User: What surface does this minibinder cover on its target, the bacterial UPF0213 protein EZJ58_4685?

Target sequence: MSTSWYLYLIRTGDGILYTGITTDVTRRLRQHERGVGAKALRGRGPLTLVFHCPAGDRSNALQWEYRIKQLTHGQKEQLVSAPVSALEDMWSSVFPRRA

Starting binder: ESERVRIPVSDLEDAFESHPLEFPVTIDGVNYELDVAKVDGNVRFVLSRGIDGKAVEKEIVFSGVLSEEELERRFPREGDTYTFDPKDVVALFQ

Predicted complex (target, then binder):
Amino acid sequence: MSTSWYLYLIRTGDGILYTGITTDVTRRLRQHERGVGAKALRGRGPLTLVFHCPAGDRSNALQWEYRIKQLTHGQKEQLVSAPVSALEDMWSSVFPRRA
Amino acid sequence: ESERVRIPVSDLEDAFESHPLEFPVTIDGVNYELDVAKVDGNVRFVLSRGIDGKAVEKEIVFSGVLSEEELERRFPREGDTYTFDPKDVVALFQ
Repeated sequence: MSTSWYLYLIRTGDGILYTGITTDVTRRLRQHERGVGAKALRGRGPLTLVFHCPAGDRSNALQWEYRIKQLTHGQKEQLVSAPVSALEDMWSSVFPRRA
Repeated sequence: ESERVRIPVSDLEDAFESHPLEFPVTIDGVNYELDVAKVDGNVRFVLSRGIDGKAVEKEIVFSGVLSEEELERRFPREGDTYTFDPKDVVALFQ
């Protein structure tokens, strides 16, 4: 419960958006770059971290990952390019809040 | 006492490459991250350390895989939880 997880998106050299979660986005990106991360990212460099946000505990991060993976590519691009001021609205439409 | 890694079977069953299990571990006074995920029906372990501003070598200490049968043999479950000393994983892949 004390460990914070992050949701992130990586854009590959051929334009695919890959969604994942981790406790350390810098370390995870390095793992992907070194070929010991996800098989799907091998050989698809350069890899660019184009989005990340705090996602709470692992359980919450998993729910967010699932929701993000259901989005179309265009919806993911909106998330990536959104101004910071618009992220709360996008967040509410993607990650419904609970009381 | 030494820190042990504890992995409930249910957590491992849903730990794939986009959402691995990640455990901070300390081995002989050095801090690492142990990542565990299912890949192609096997269990993959990756031991890595953070980048120090002065030391950039060996960010990835090892990466190795065990079948589920090998995992059960080498790290028997206590109920529905695998519990092990991370040094035993290091010894396995070094």

Reply: It covers a largely basic face: the target's helical R27, R28, Q31 and R34, the stretch from V36 to R42, strand residues W5, I21 and T22, and a helical patch from R58 to K69. All structures and effects here are predictions, with no binding measurements behind them.

User: Is the binder variant A15R+S48G+E59D affinity-enhancing, affinity-reducing or neutral?

Reply: Strongly affinity-reducing, by prediction. No reliable complex emerges. The binder's strand residue S48 hydrogen-bonds to target Q31, which glycine's missing side chain cannot do. Loop residue A15 grazes target R58, where arginine could be repelled, while strand residue E59 has no lasting contact. Their effects cannot be separated.

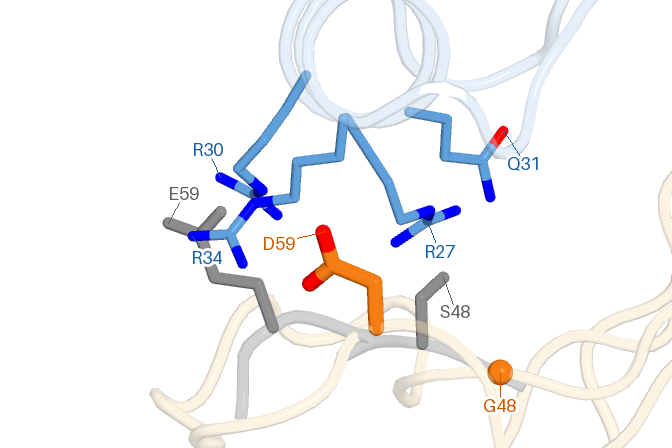
E59D and S48G near target R27, R30, Q31 and R34, with old side chains gray, new ones orange and target residues blue. Only one of the repeated predictions is pictured each time, with dashes for its possible hydrogen bonds; the discussion ignores those that don't recur across predictions.

User: Would D35K bind less well than the baseline, our best design so far?

Reply: Yes, far less well, the prediction says. From the binder's third strand, D35 forms a salt bridge with target R28 and a hydrogen bond with Q31. Lysine reverses the charge beside that arginine, probably explaining why no dependable binding arrangement remains.

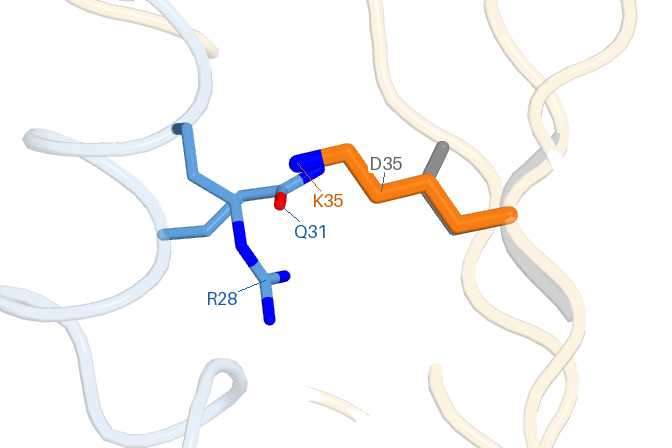
D35K laid onto the baseline's pose, beside target R28 and Q31.

User: Would L21K help or hurt the interaction?

Reply: It is expected to hurt badly. L21, in the binder's second strand, rests against target R58. Leucine can lie along an arginine's hydrocarbon stem, whereas lysine brings a competing positive charge. That may be why the variant cannot be placed with confidence.

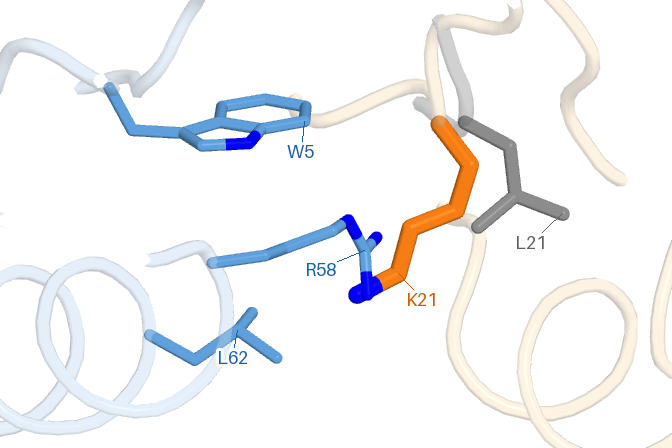
L21K overlaid on the baseline's pose, with target W5, R58 and L62.

User: How would you classify E17L?

Reply: As sharply affinity-reducing in the model. The binder's loop residue E17 touches target A38 and hydrogen-bonds to the backbone of K39, while its own backbone bonds to R28. Leucine's side chain cannot accept a hydrogen bond, a plausible reason the complex becomes uncertain.

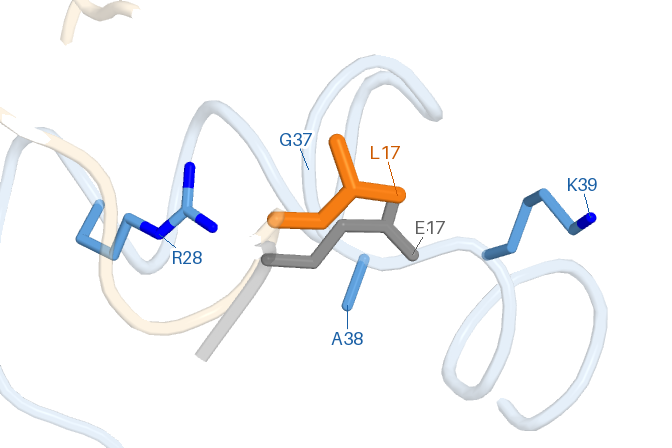
E17L laid onto the baseline's pose, near target R28, A38 and K39.

User: Would K58E bind less well than the baseline?

Reply: No, it is predicted to bind better, and it becomes the baseline. The lysine, in the binder's fifth strand, has no consistent partner. Glutamate lies against target R27 and R30, and its backbone hydrogen-bonds to R34. Exchanging positive for negative charge probably suits this arginine-rich helix. Elsewhere, binder E17 gains contact with target K39, while binder R44 loses its bond to the V36 backbone.

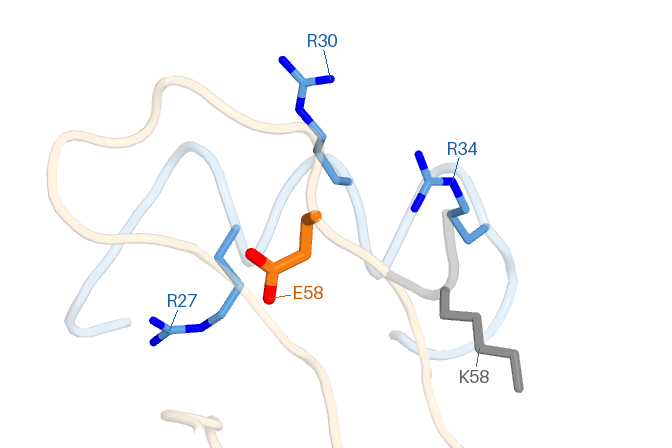
K58E with the old binder laid onto the new pose, beside target R27, R30 and R34.

User: Does D80G help or hurt?

Reply: Neither, really, in the prediction. This binder loop position has no stable contact with the target as either aspartate or glycine. The baseline keeps D80.

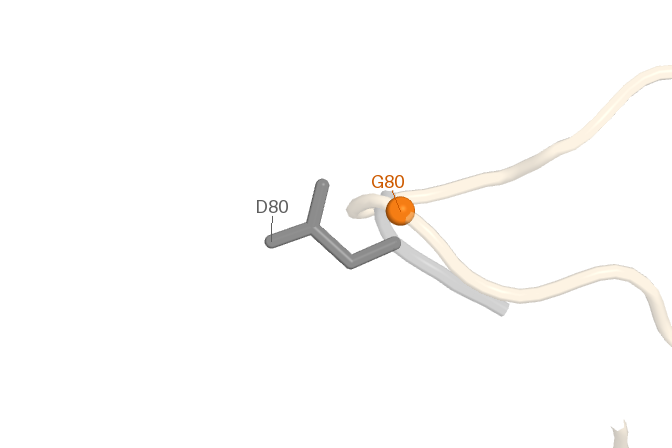
D80G, with no target residue close enough to draw.

User: Which category does E33R+R44K+E58L fall into?

Reply: Affinity-reducing, by a large predicted margin, with no trustworthy pose. All sit in binder strands. E33 forms a salt bridge with target R27, which arginine would likely repel. Leucine removes the charge of E58 beside that same arginine, and lysine keeps position 44 positive near target R28 and R42. Lost charge complementarity is plausible, though no replacement is tested alone.

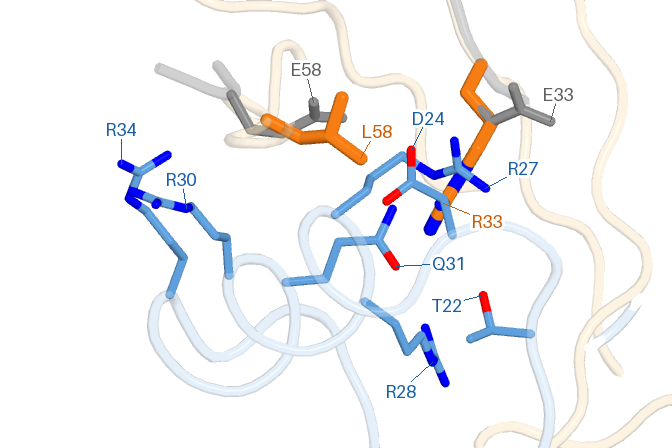
E58L and E33R overlaid on the baseline's pose, near target R27, R28, R30 and R34.

User: Would E22Q+E58Q bind less well?

Reply: Yes, much less well, as modelled. E22, in the binder's second strand, lies against target W5 and T22, hydrogen-bonds to T22 and T23, and forms a salt bridge with R27. Glutamine keeps the shape but drops the charge, both here and at position 58. Neutralizing both neighbors of R27 may explain why the pose is no longer clear.

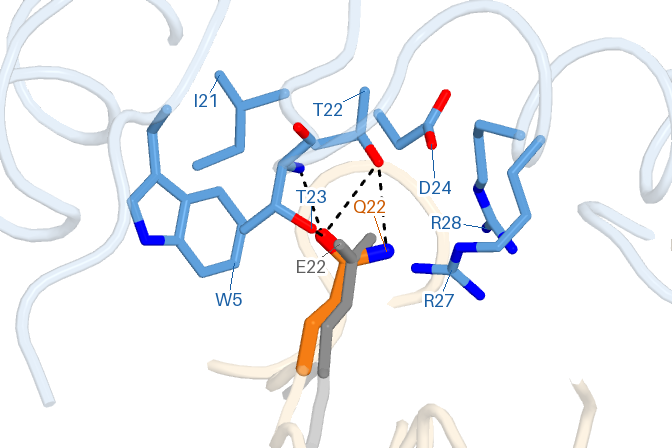
E22Q near target W5, T22, T23 and R27.

User: Would R44Q help or hurt?

Reply: Neither, by the computed result. R44, in the binder's fourth strand, hydrogen-bonds to the backbone of target G37 but sits near the like charges of R28 and R42. Glutamine removes that charge and bonds to the V36 backbone instead. The trade appears even, so the baseline stands.

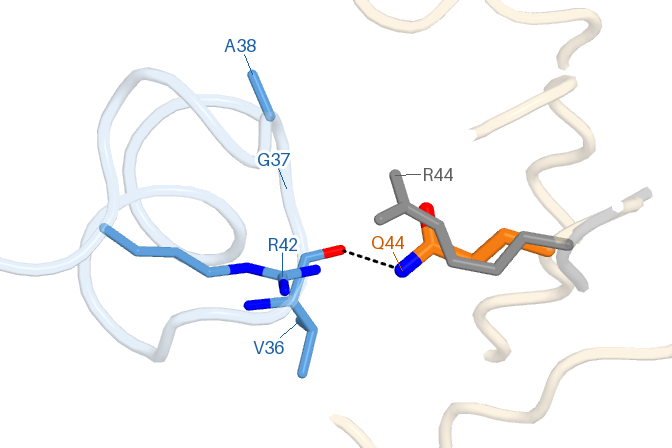
R44Q beside target V36, G37 and R42.

User: And how does E17D+E33D+R44Q classify?

Reply: Affinity-enhancing in the prediction, and all three replacements carry forward. The binder's shorter D17 keeps the hydrogen bonds to target R28 and K39, and D33 keeps the salt bridge with R27. Q44 bonds to R42 and the V36 backbone. Binder D35 also gains a salt bridge with R27 and D40 settles against K39, while I60 leaves V36. Since R44Q alone is neutral, the gain seems to need at least one of the shorter acids.

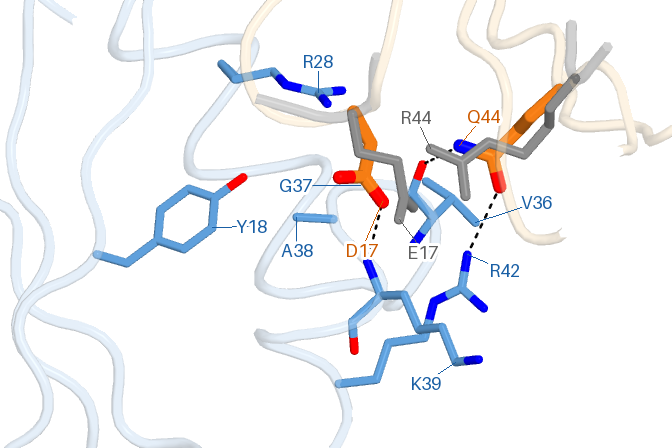
E17D and R44Q near target R28, V36, K39 and R42.

User: Would I51S bind less well than this baseline?

Reply: No, it is expected to bind about as well. Neither side chain at this binder loop position engages the target steadily. Binder E58 loses its contact with target R30, apparently at little cost. I51 stays.

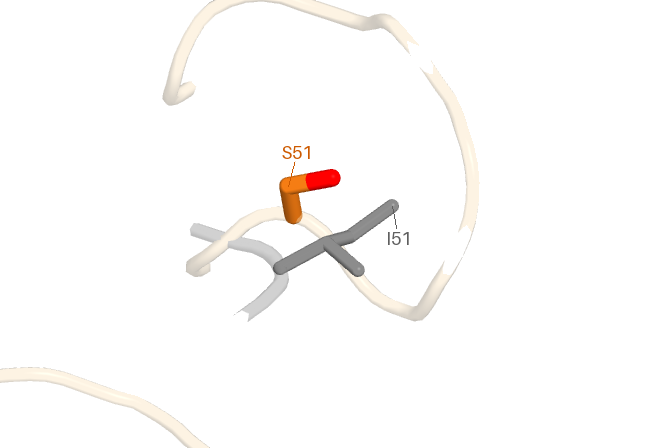
I51S, with no target residue within drawing range.

User: Does A15S+D17R+E22D help or hurt?

Reply: It hurts greatly in the model, leaving the binder's placement unresolved. Arginine at binder position 17 puts positive charge near target R28 and K39. Aspartate at 22 may be too short to reach T22, T23 and R27 as glutamate does. A15S alters only a glancing contact with R58, but the blame cannot be assigned.

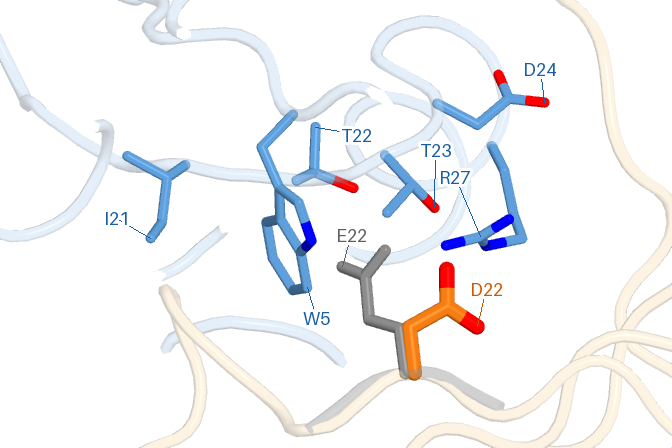
E22D laid onto the baseline's pose, near target W5, T22, T23 and R27.

User: Is D17E+H19F+E22S enhancing, reducing or neutral?

Reply: Strongly reducing for predicted affinity, and the binder sits differently. The binder's loop residue H19 nestles against target I21, L62 and E65, hydrogen-bonding to E65. Phenylalanine cannot make that bond and lies against W5 and I21 instead. S22 ends up by target V36, K39 and R42, and E17 has no steady partner. Losing the polar anchors at 19 and 22 together may free the binder to move.

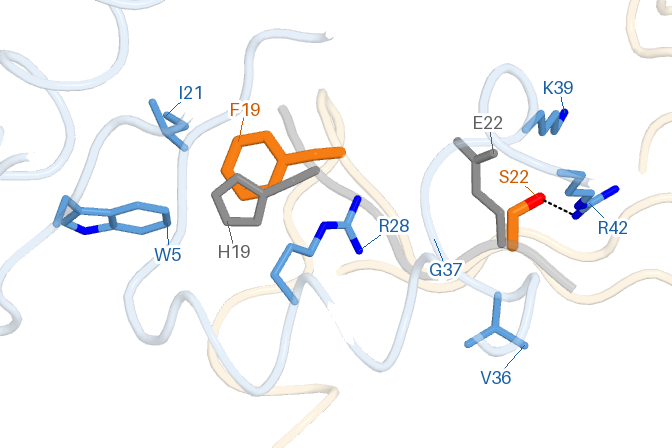
E22S and H19F with the old binder laid onto the new pose, near target W5, I21, V36, K39 and R42.

User: Would A15L+D17E+P20V bind less well?

Reply: Yes, far less well by prediction, with no convincing complex. The binder's loop residue P20 leans on target R28 and hydrogen-bonds through its backbone to R58. Valine may loosen the loop, and leucine at 15 adds bulk near R58. Earlier baselines accommodate E17, so suspicion falls more on the other replacements.

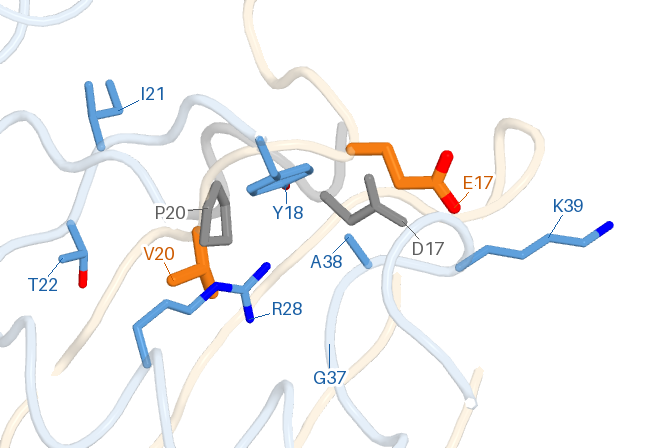
D17E and P20V near target I21, R28, A38 and K39.

User: Would P8K+V89L help or hurt?

Reply: It is computed to help, and both replacements join the baseline. Position 8, in the binder's first strand, and position 89, in its third helix, make no sustained target contact before or after. Binder Q44 gains a hydrogen bond to the backbone of target G37, but the contacts do not explain how these replacements help.

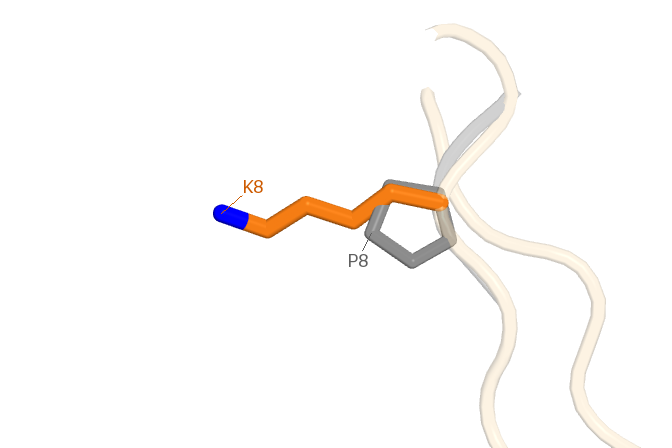
P8K, with no target residue near enough to show.

User: How would you classify L21W+V39A+V56I?

Reply: As heavily affinity-reducing in the model. Tryptophan at binder position 21 presses on target R58, which leucine now only brushes. However, shrinking the binder's strand residue V39 removes its contact with target K39, and loop residue 56 loses a faint touch on T26. Binder Q44 also loses its bonds to G37 and R42. These losses may outweigh the added contact.

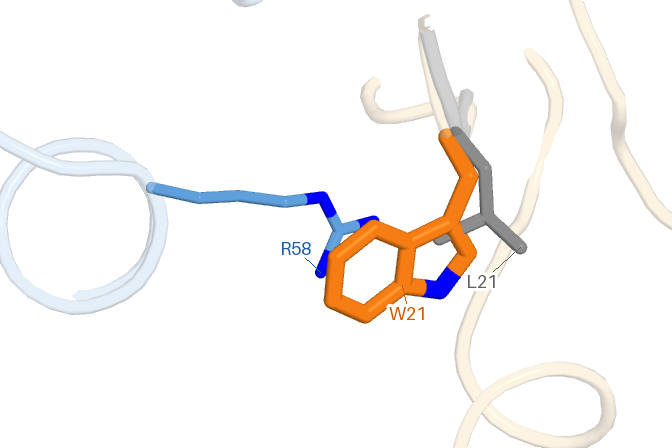
L21W beside target R58.

User: Would E22W bind less well than the baseline?

Reply: Yes, much less well, according to the prediction. Tryptophan rests on target T3 and T23 but gives up the glutamate's hydrogen bonds to T22 and T23 and its salt bridge with R27. The binder shifts, and its P20 and Q44 lose bonds to target R58, G37 and R42. A bulky, uncharged ring seems a poor match for this polar site.

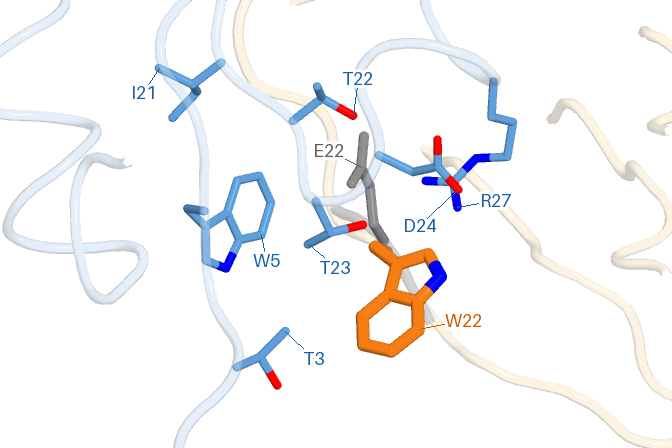
E22W near target T3, W5, T22, T23 and R27.

User: Does D17E+L21F help or hurt?

Reply: It is expected to hurt considerably. Binder E17 keeps the aspartate's hydrogen bonds and adds contact with target K39, while F21 lies more fully against R58. Yet binder D40 no longer rests on K39, and Q44 loses its bonds to G37 and R42. The same Q44 losses accompany W21, hinting that a large ring here disturbs the fit, though neither ring is tested alone.

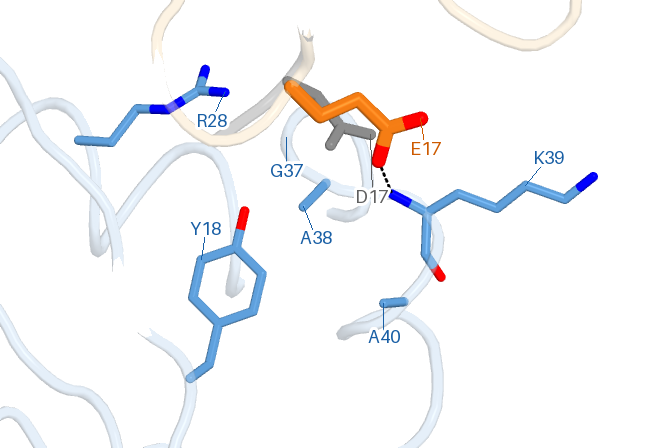
D17E near target R28, A38 and K39.

User: Which category fits L21T+A55L?

Reply: Strongly affinity-reducing, as computed, and no pose can be trusted. Threonine puts a smaller, more polar side chain by target R58. The binder's loop residue A55 only skims target D24 and T26, where leucine might crowd. Such light contacts leave the size of the loss unexplained.

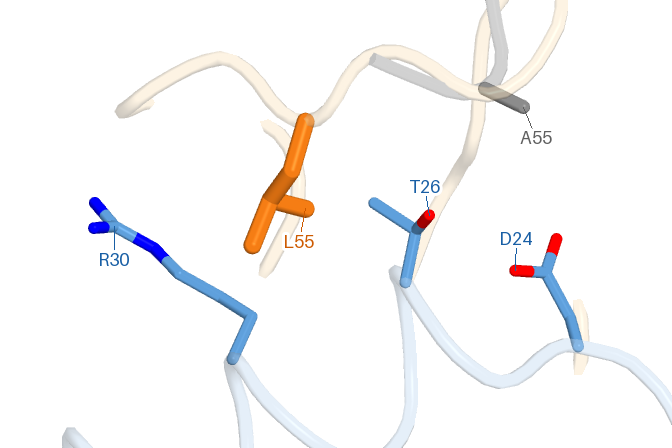
A55L overlaid on the baseline's pose, near target D24, T26 and R30.

User: Which design comes out best overall?

Reply: The one carrying P8K+E17D+E33D+R44Q+K58E+V89L. It is predicted to bind far better than the starting design, and its interface is modelled with confidence.

Final binder: ESERVRIKVSDLEDAFDSHPLEFPVTIDGVNYDLDVAKVDGNVQFVLSRGIDGKAVEEEIVFSGVLSEEELERRFPREGDTYTFDPKDLVALFQ

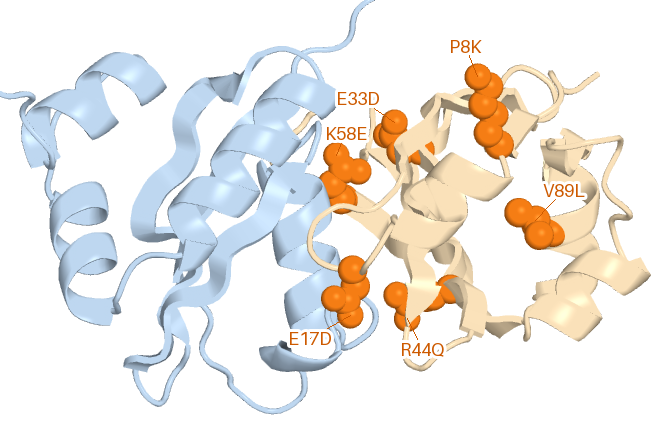
The whole final complex, with the target pale blue, the binder pale orange and side chains that differ from the start as orange spheres.

User: What does this target want from a binder?

Reply: The predictions favor acidic side chains around target R27: glutamate at binder positions 22 and 58, and aspartate at 33 and 35. E22 also hydrogen-bonds to target T22 and T23, and every variant replacing it fares much worse, though only E22W does so alone. Near target K39, they favor acids at binder positions 17 and 40, with valine at 39.

The favored design also keeps the binder's S18, H19 and P20, which tie its loop to target I21, R28, R58, E65 and K69. It has leucine at 21, glutamine at 44 bonding to target V36, G37 and R42, and serine at 48 bonding to Q31. Binder V46, I60 and S63 rest against the target's stretch from Q31 to V36. Many of these positions are never varied alone, so their support comes mainly from the modelled structure. K8 and L89 help as a pair, for unclear reasons.

The predictions argue against positive charge at binder positions 21 and 35, hydrophobic replacements for the acids at 17 and 22, and, less certainly, arginine at 17 or 33 and aromatic rings at 21.